Changing an antibody against a Kordiimonas helix-turn-helix protein

The target is a helix-turn-helix domain-containing protein from Kordiimonas sp., possibly a single domain of it: MDNLKRTIGQRVKLLRSARHLSQEQLAEEIGRGISSISKLERGIMMPGIDTLVLLAGALNCSLDDFVRPLEDTAMKAKGRGERAHLDQEAWAVLANLDNVELKAVISTARAISDLHKSRS

The starting binder is an antibody Fv, with heavy and light chains each numbered sequentially: VH: QVQLVESGGGVVQPGRSLRLSCAASGFNFSYRVLHWVRQAPGKGLEWVALIRQDASEKYYADSVKGRFTISRDNSKNTVYLQVNTLRAEDTALYYCARQLLRDESSLTIILKYWGQGTLVTVSS VL: QSVLTQPPSVSAAPGQMVTISCSGSSSNYERHEFSWYQHLPGTAPKLLIYDNDKRVSGIPDRFSGSKSGTSVTLGITGLQTGDEADYYCGTADSSGNAAVFGGGTKLTVL

Structure prediction before any mutation:
């Protein structure tokens, strides 16, 4: 349970920062206290389900995004931990993009993928 | 940042129709409840309608029920208000507004972000 | 129909203090939370106060809100000529499916 508080707190902070929101602005958006947001992000307080639903709406994510482990411990080695962190960070950034912006990112990603294939 | 821009207002005769639009930017449109609020000349603010995130829940003021239809196109980040069978008392400046998030049990509606409004004048 | 009652107008001199009341017609509003909006001529309405007494980020602290039972009050201290506007209280109806505004109060700064 203490690991879950830390996981939730880290994900909220990451997603809030990606949206360029202060803790005050997030608290205003969902009707919670600034102190509650601060305690939640520091892993001190377990948020209720009602708070998680509001956070998901404000941060453009699902409830699942708050509770899944940061690291996949099944089958893969240490390098999967860093890859999982990068995947989470990428998702947080992409969740804030509109459709036009997202298409531009996809185009860039495809160009990189095509370059990789041409080396074979 | 957050921006709401209304359009589609104009001068029309009684009994005619208009379609008002509200273009949104700077936030994830599909995750927000949107409202229309109007102000007739010399009068106060009057709530008109709201539409929830998935567009399946729509609510109207009694004064416009059956004549006005709110809708949204999440792919275009746009809310619409179809204003039919217009009457002189529908003359007003029509605002689009975005609600802050609250628990379902909360007895409040908080409209932080507003557009500049679009004017509808019903005149013979 | 408006179920929230506000005085039609209030006035005071620059630098003074004014209060604007907003009251519901029944005990149903005791559990409601209220907002205050400023509406300057030619501009969009602006949220000042939410959840009865919470100031929106960036609103000066000379604006305050309070609630007692079914009645809420907007207080404005250090009045400035730029505060001359219409002021509305707002909440939700008992279903949560309709916004409700007071009739509005015109503030004149003499």
């Amino acid at each position: 349970m203490d690991n879950l508080k830390r996981t939730i707190g880290q994900r909220v902070k990451l997603l809030r920062s990606a949206r360029h929101l202060s803790q005050e602005q997030l608290a205003e958006e969902i009707g919670r206290g600034i102190s509650s947001i601060s305690k939640l992000e520091r892993g001190i307080m377990m948020p209720g389900i009602d708070t998680l639903v509001l956070l998901a709406g404000a941060l453009n994510c699902s409830l699942d995004d708050f509770v899944r482990p940061l690291e996949d411990t099944a089958m893969k080695a240490k390098g999967r931990g860093e890859r999982a962190h990068l995947d989470q960070e990428a998702w947080a950034v992409l969740a804030n993009l509109d459709n036009v912006e997202l298409k531009a990112v996809i185009s860039t990603a495809r160009a990189i993928s095509d370059l990789h294939k041409s080396r074979s | 940042q957050v921006q709401l821009v209304e359009s589609g207002g104009g001068v029309v005769q009684p009994g005619r129709s208009l379609r008002l639009s509200c273009a949104a930017s700077g936030f994830n449109f599909s995750y927000r409840v949107l409202h229309w609020v109007r102000q007739a000349p010399g009068k106060g603010l009057e709530w008109v309608a709201l539409i929830r995130q998935d567009a399946s829940e729509k609510y109207y003021a009694d004064s416009v029920k059956g004549r006005f239809t709110i809708s949204r196109d999440n792919s275009k980040n746009t809310v619409y208000l179809q204003v039919n069978t217009l009457r002189a008392e529908d003359t007003a400046l029509y605002y689009c507004a975005r609600q802050l998030l609250r628990d379902e049990s909360s007895l409040t509606i908080i409209l932080k972000y507003w557009g500049q409004g679009t004017l509808v004048t019903v005149s013979s | 129909q408006s179920v929230l009652t506000q005085p039609p107008s209030v006035s005071a001199a620059p630098g003074q203090m004014v209060t604007i009341s907003c009251s519901g017609s029944s005990s149903n509003y005791e559990r409601h939370e209220f907002s205050w909006y400023q509406h300057l001529p030619g501009t969009a309405p602006k949220l000042l106060i939410y959840d009865n007494d919470k100031r929106v980020s960036g609103i000066p602290d000379r604006f305050s809100g309070s609630k007692s039972g079914t009645s809420v009050t907007l207080g404005i201290t250090g009045l400035q000529t730029g505060d001359e506007a219409d002021y509305y209280c707002g909440t939700a109806d008992s279903s949560g499916n309709a916004a409700v505004f007071g009739g509005g109060t015109k503030l004149t700064v003499l």

The site includes the target's acidic helical residues E24, E28 and E29, the following loop at G31 and R32, and a stretch from D50 to C61. The heavy chain meets it through CDR-H1 and CDR-H3, and the light chain through CDR-L2 and the adjoining framework. All structures and binding effects here are calculated, and only experiments could confirm them. Each trial alters the template, meaning the best design so far, which is kept unless a replacement is stated.

Trial 1. Q: What do heavy L100Y and R102I, both in CDR-H3, do? A: Predicted binding is greatly reduced. In the template, heavy L100 rests against target E28 and E29, while heavy R102 hydrogen-bonds to their backbone and touches target G31. Isoleucine has no side-chain hydrogen-bond donor and tyrosine needs more room than leucine, but the variant cannot be placed reliably, so these remain possible causes.

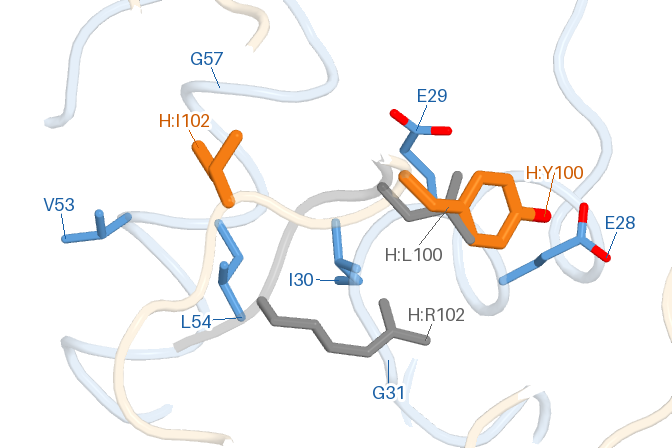
Heavy L100Y and R102I, laid onto the earlier pose near target E28, E29 and G31, with old side chains gray, new ones orange and target residues blue. In every panel, a dashed line is a polar contact in that particular model; a bond that most other predictions lack is treated as absent in the text.

Trial 2. Q: How does heavy N28S in CDR-H1 fare with heavy L101K in CDR-H3? A: The pair is disfavored by the calculation. Heavy N28 hydrogen-bonds to target N60, and heavy L101 lies against target I30, G57 and A58 while bonding backbone to backbone with E29. The new pose is uncertain, but serine may fall short, and lysine's charge may suit that nonpolar patch poorly.

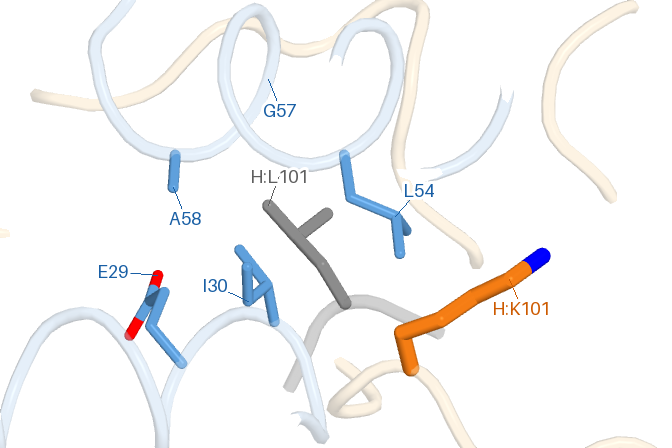
Heavy L101K beside target E29, I30, G57 and A58.

Trial 3. Q: What follows from heavy Y31N in CDR-H1 and heavy K112R in CDR-H3? A: The variant is a poorer predicted binder. Heavy Y31 covers target G57 and N60, and heavy K112 forms a salt bridge with target E28. Asparagine offers less surface, while arginine keeps the charge in a different shape. Without a dependable pose, neither can be singled out.

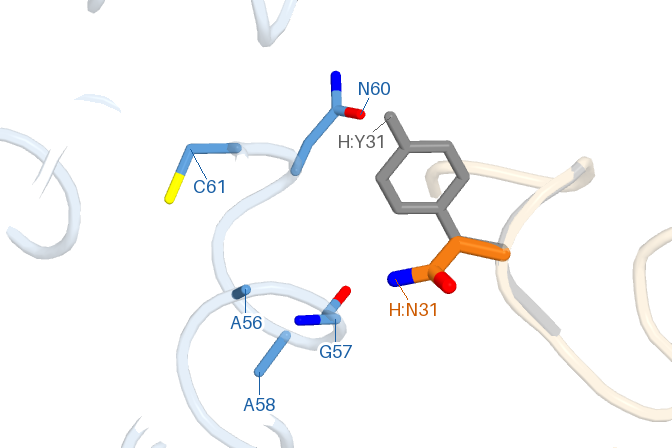
Heavy Y31N, laid onto the earlier pose near target G57, N60 and C61.

Trial 4. Q: What is the effect of heavy L100R with light S57E in CDR-L2? A: The predicted effect is negative. Both original residues meet target E28, heavy L100 by close contact and light S57 by a backbone hydrogen bond. Glutamate could be repelled by this acidic helix, though the modelled complex is too uncertain to show it.

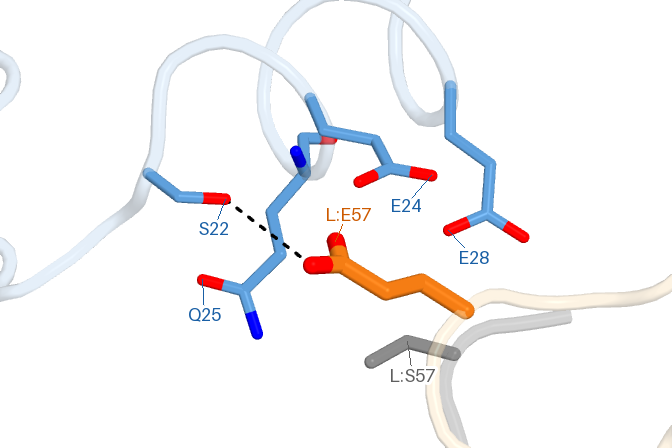
Light S57E near target E24, Q25 and E28.

Trial 5. Q: What if heavy L100R is paired with heavy R32N in CDR-H1? A: Predicted binding is reduced, and no trustworthy pose emerges. Neutral asparagine cannot keep the salt bridge from heavy R32 to target E29. An arginine at heavy 100 apparently does not compensate, which suggests that the placement of a charge matters.

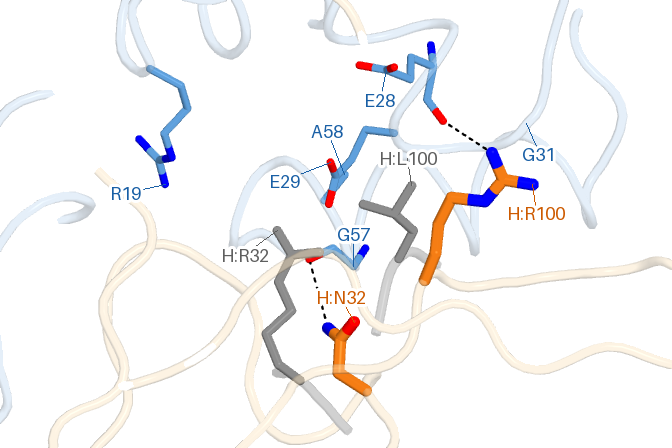
Heavy L100R and R32N near target E28 and E29.

Trial 6. Q: How do light Y50R in the framework and light R55N and S57Y in CDR-L2 fare together? A: Predicted binding is greatly improved, and this becomes the template. Light R50 keeps tyrosine's contact with target E28 and adds a salt bridge. Light Y57 retains the backbone hydrogen bond to E28 and now lies against target E24 and Q25, while light 55 only grazes E28 before and after. Heavy R102 gains contact with target I30, and heavy L100 leaves E28. Complementary charge and broader coverage plausibly explain the gain, though their shares are unknown.

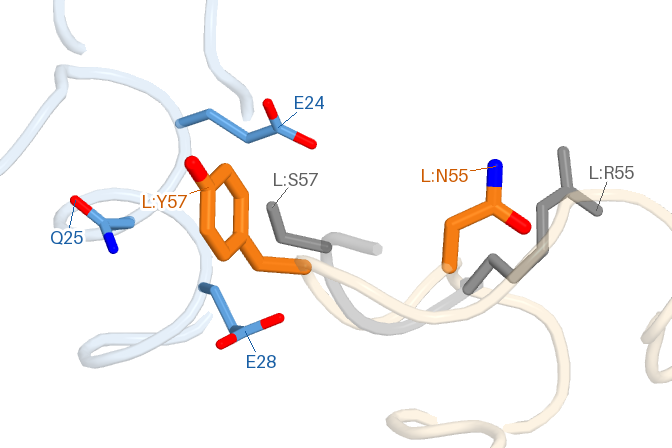
Light S57Y and R55N beside target E24, Q25 and E28.

Trial 7. Q: What happens with light N55F and Y57D, both in CDR-L2? A: The calculation disfavors them. Light F55 remains at the fringe of target E28. Light D57 keeps the backbone bond and adds a hydrogen bond to target Q25, but gives up the ring's contacts and puts a negative charge near target E24. Those costs probably outweigh the new bond.

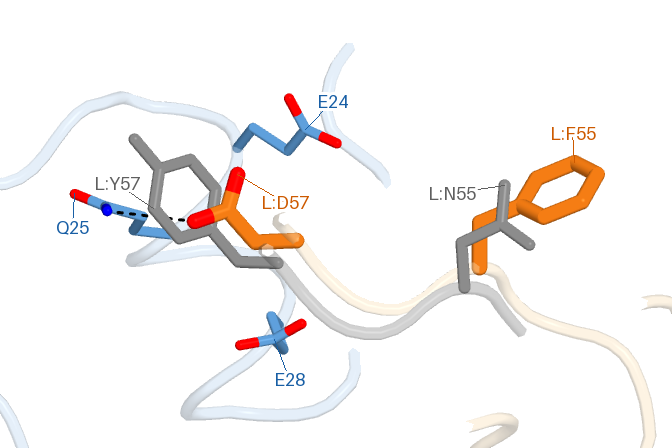
Light Y57D and N55F near target E24, Q25 and E28.

Trial 8. Q: What comes of light E33L in CDR-L1 and light V56A in CDR-L2? A: The result is a better predicted binder and the new template. Light 33 has no lasting target contact in either form, and light 56 only brushes target E28. Heavy L100 regains its contact with E28. Removing a negative charge may help against an acidic site, but the contacts offer no clear explanation.

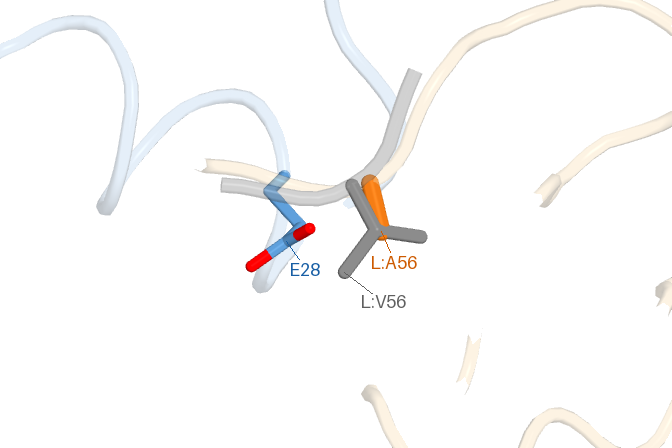
Light V56A beside target E28.

Trial 9. Q: What do heavy L101I, D103H and Y113W, all in CDR-H3, do? A: The predicted effect is strongly negative. Heavy I101 keeps the backbone bond to target E29 and touches E29 and A58, but loses I30 and G57. Heavy H103 avoids aspartate's like-charge approach to target D50, bonding to its backbone and touching D50, V53 and L54, but forfeits the salt bridge to target R32. Heavy W113 loses tyrosine's faint contact with E29. Elsewhere, heavy R32 gains a bond to the target G57 backbone, and the bridge from light R50 to target E28 disappears. The new contacts seem a poor exchange for the lost charge pairs.

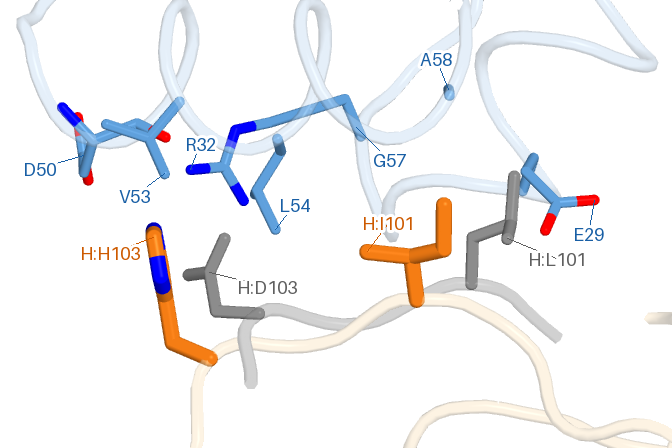
Heavy L101I and D103H among target E29, R32, D50, L54 and A58.

Trial 10. Q: How does heavy R32V fare with light Y57A? A: Predicted binding is reduced. Heavy V32 has no stable target contact, so the salt bridge to target E29 is gone, and heavy D103 also loses its bridge to target R32. Light A57 keeps target E24 and the backbone bond to E28 but not Q25. Lost charge pairing and lost surface may both contribute.

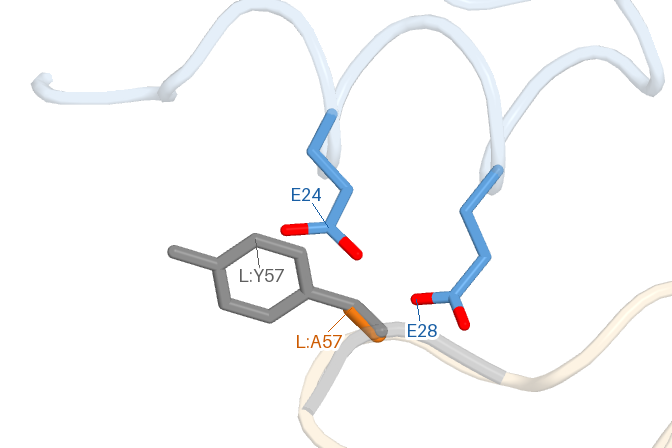
Light Y57A near target E24 and E28, with the old binder laid onto the new pose.

Trial 11. Q: What is the effect of heavy S105K in CDR-H3 and light H32Y in CDR-L1? A: Predicted binding is essentially unchanged. Neither position engages the target steadily, before or after, so the added lysine apparently finds no acidic partner.

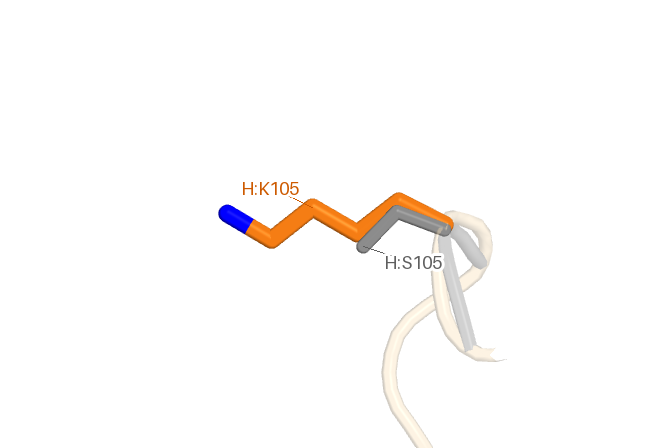
Heavy S105K, with the old binder laid onto the new pose and no target residue close enough to draw.

Trial 12. Q: What follows from heavy T108V in CDR-H3 and light Y29F in CDR-L1? A: The predicted effect is about neutral. Each change removes a hydroxyl while roughly preserving shape, at a position with no persistent target contact to lose.

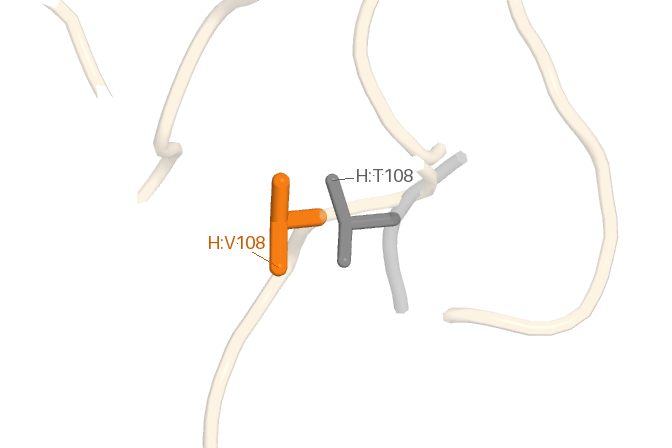
Heavy T108V, with no target residue close enough to draw.

Trial 13. Q: What happens when heavy Y31W and L101I join light Y57Q? A: The combination is strongly disfavored by the calculation. Heavy W31 touches target N60 as tyrosine does. Heavy I101 keeps its backbone bond and touches target E29, G57 and A58, but loses I30. Light Q57 holds target E24 and the bond to E28 but loses Q25. Heavy R32 gains bonds to the target G57 and A58 backbone, while heavy D103 parts from target R32 and D50. Isoleucine's branching next to the backbone may disturb the loop, consistent with trial 9, although L101I is never tested alone.

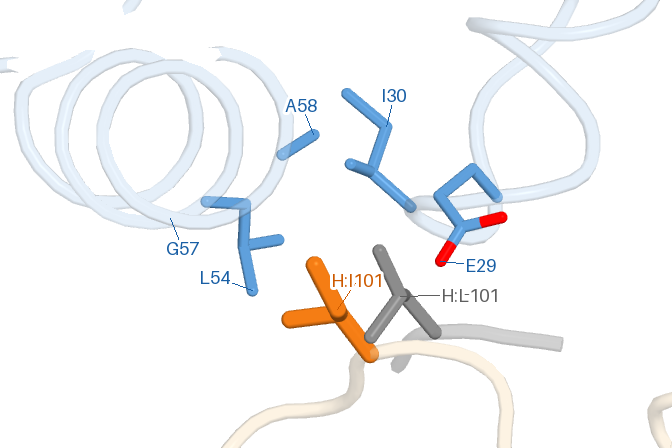
Heavy L101I beside target E29, I30, G57 and A58.

Trial 14. Q: What comes of heavy R32G and R102K with light Y57A? A: This is a much poorer predicted binder. Glycine removes the salt bridge to target E29. Heavy K102 still touches target I30 and G31, but arginine's bonds to the E28 and E29 backbone give way to a backbone-to-backbone bond with E29 alone. Light A57 retains its contacts. The binder shifts: heavy N28 meets target G57, heavy Y31 trades target N60 for V53, and heavy D103 leaves target R32 and D50. The arginines may help hold the pose.

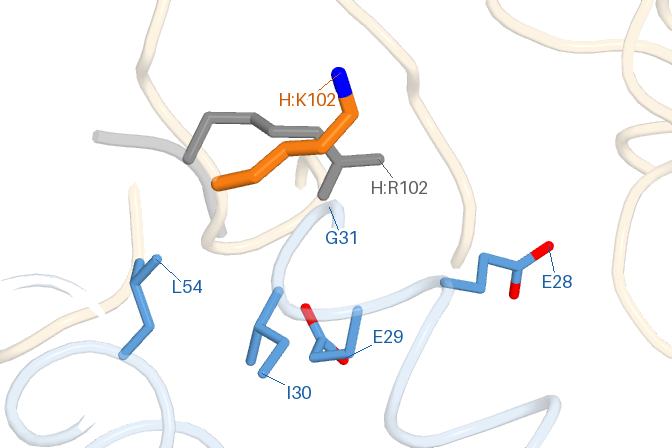
Heavy R102K beside target E28, E29, I30 and G31.

Trial 15. Q: How do heavy R102V and D103N fare? A: Predicted binding is sharply reduced. Heavy V102 loses arginine's hydrogen bonds and its contacts with target I30 and G31, merely skimming L54. Heavy N103 touches target L54 and escapes the like charge of D50, but cannot form the salt bridge to target R32. The pose moves, heavy N28 leaves target N60, and light R50 loses its bridge to target E28. New bonds to the target backbone from heavy R32, heavy L101 and light R50 apparently cannot compensate.

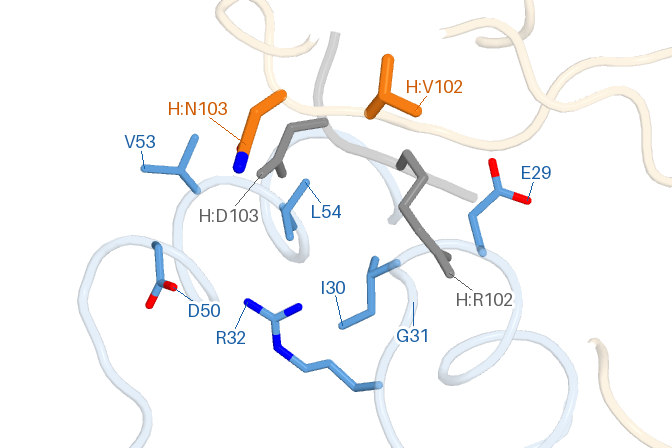
Heavy R102V and D103N near target E29, R32, D50 and L54.

Trial 16. Q: What do heavy F29I in CDR-H1 and light G96L in CDR-L3 do? A: They are favored by the calculation and enter the template. Neither position has a sustained target contact, old or new, while heavy N28 loses contact with target N60 and heavy L100 with target E28. The contacts do not explain the gain, though an effect on loop shape is conceivable.

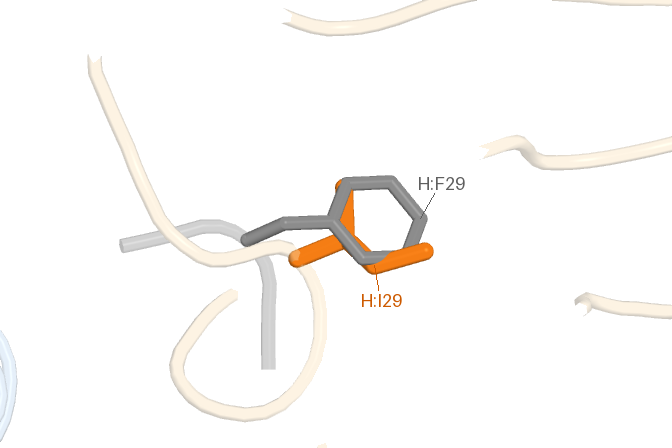
Heavy F29I, with the old binder laid onto the new pose and no target residue close enough to draw.

Trial 17. Q: What is the effect of heavy Y31F and light Y57F? A: Predicted binding stays about the same, so the tyrosines remain. Heavy F31 keeps target N60 and C61 and adds G57. Light F57 preserves the contacts with target E24 and Q25 and the backbone bond to E28. The rings seem to matter more than their hydroxyls.

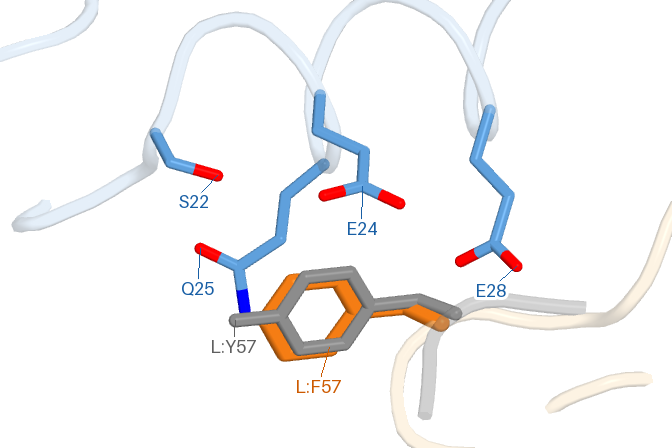
Light Y57F beside target E24, Q25 and E28.

The best design comes from trial 16 and is a far better predicted binder than the start, with a confidently modelled interface. It carries heavy F29I and light E33L, Y50R, R55N, V56A, S57Y and G96L.

Its sequence is: VH: QVQLVESGGGVVQPGRSLRLSCAASGFNISYRVLHWVRQAPGKGLEWVALIRQDASEKYYADSVKGRFTISRDNSKNTVYLQVNTLRAEDTALYYCARQLLRDESSLTIILKYWGQGTLVTVSS VL: QSVLTQPPSVSAAPGQMVTISCSGSSSNYERHLFSWYQHLPGTAPKLLIRDNDKNAYGIPDRFSGSKSGTSVTLGITGLQTGDEADYYCGTADSSLNAAVFGGGTKLTVL

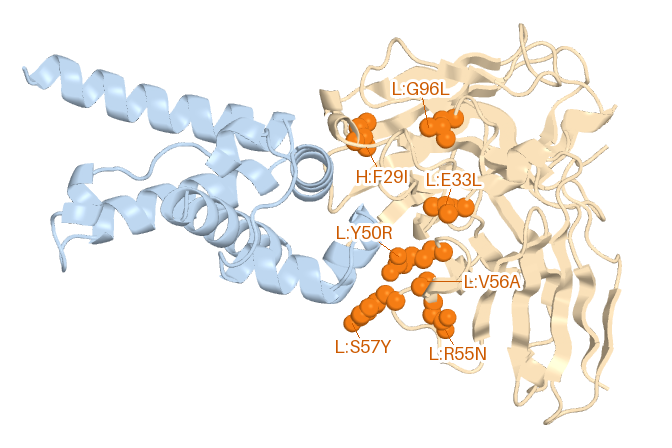
The final complex, with the target pale blue, the binder pale orange and side chains that differ from the start as orange spheres.

The predictions favor positive side chains placed to pair with the target's central glutamates: heavy R32 and R98 with E29, and heavy K112 and light R50 with E28. Heavy R102 bonds to the backbone of both, heavy Y113 hydrogen-bonds to E29, and heavy D103 pairs with target R32 despite the nearby D50. Around these, the calculations favor leucine at heavy 100 against target E29 and at heavy 101 against target G57 and A58. They also favor tyrosine or phenylalanine at heavy 31, by target N60 and C61, and at light 57, over target E24 and Q25.

Because every trial combines changes, the warnings for single positions are inferences. The predictions argue against an acidic or small side chain at light 57, against replacing heavy R32, R102 or D103, and against lysine or isoleucine at heavy 101. Extra positive charge shows no predicted benefit at heavy 100 or 105, so what this target appears to want is charge that reaches a specific partner.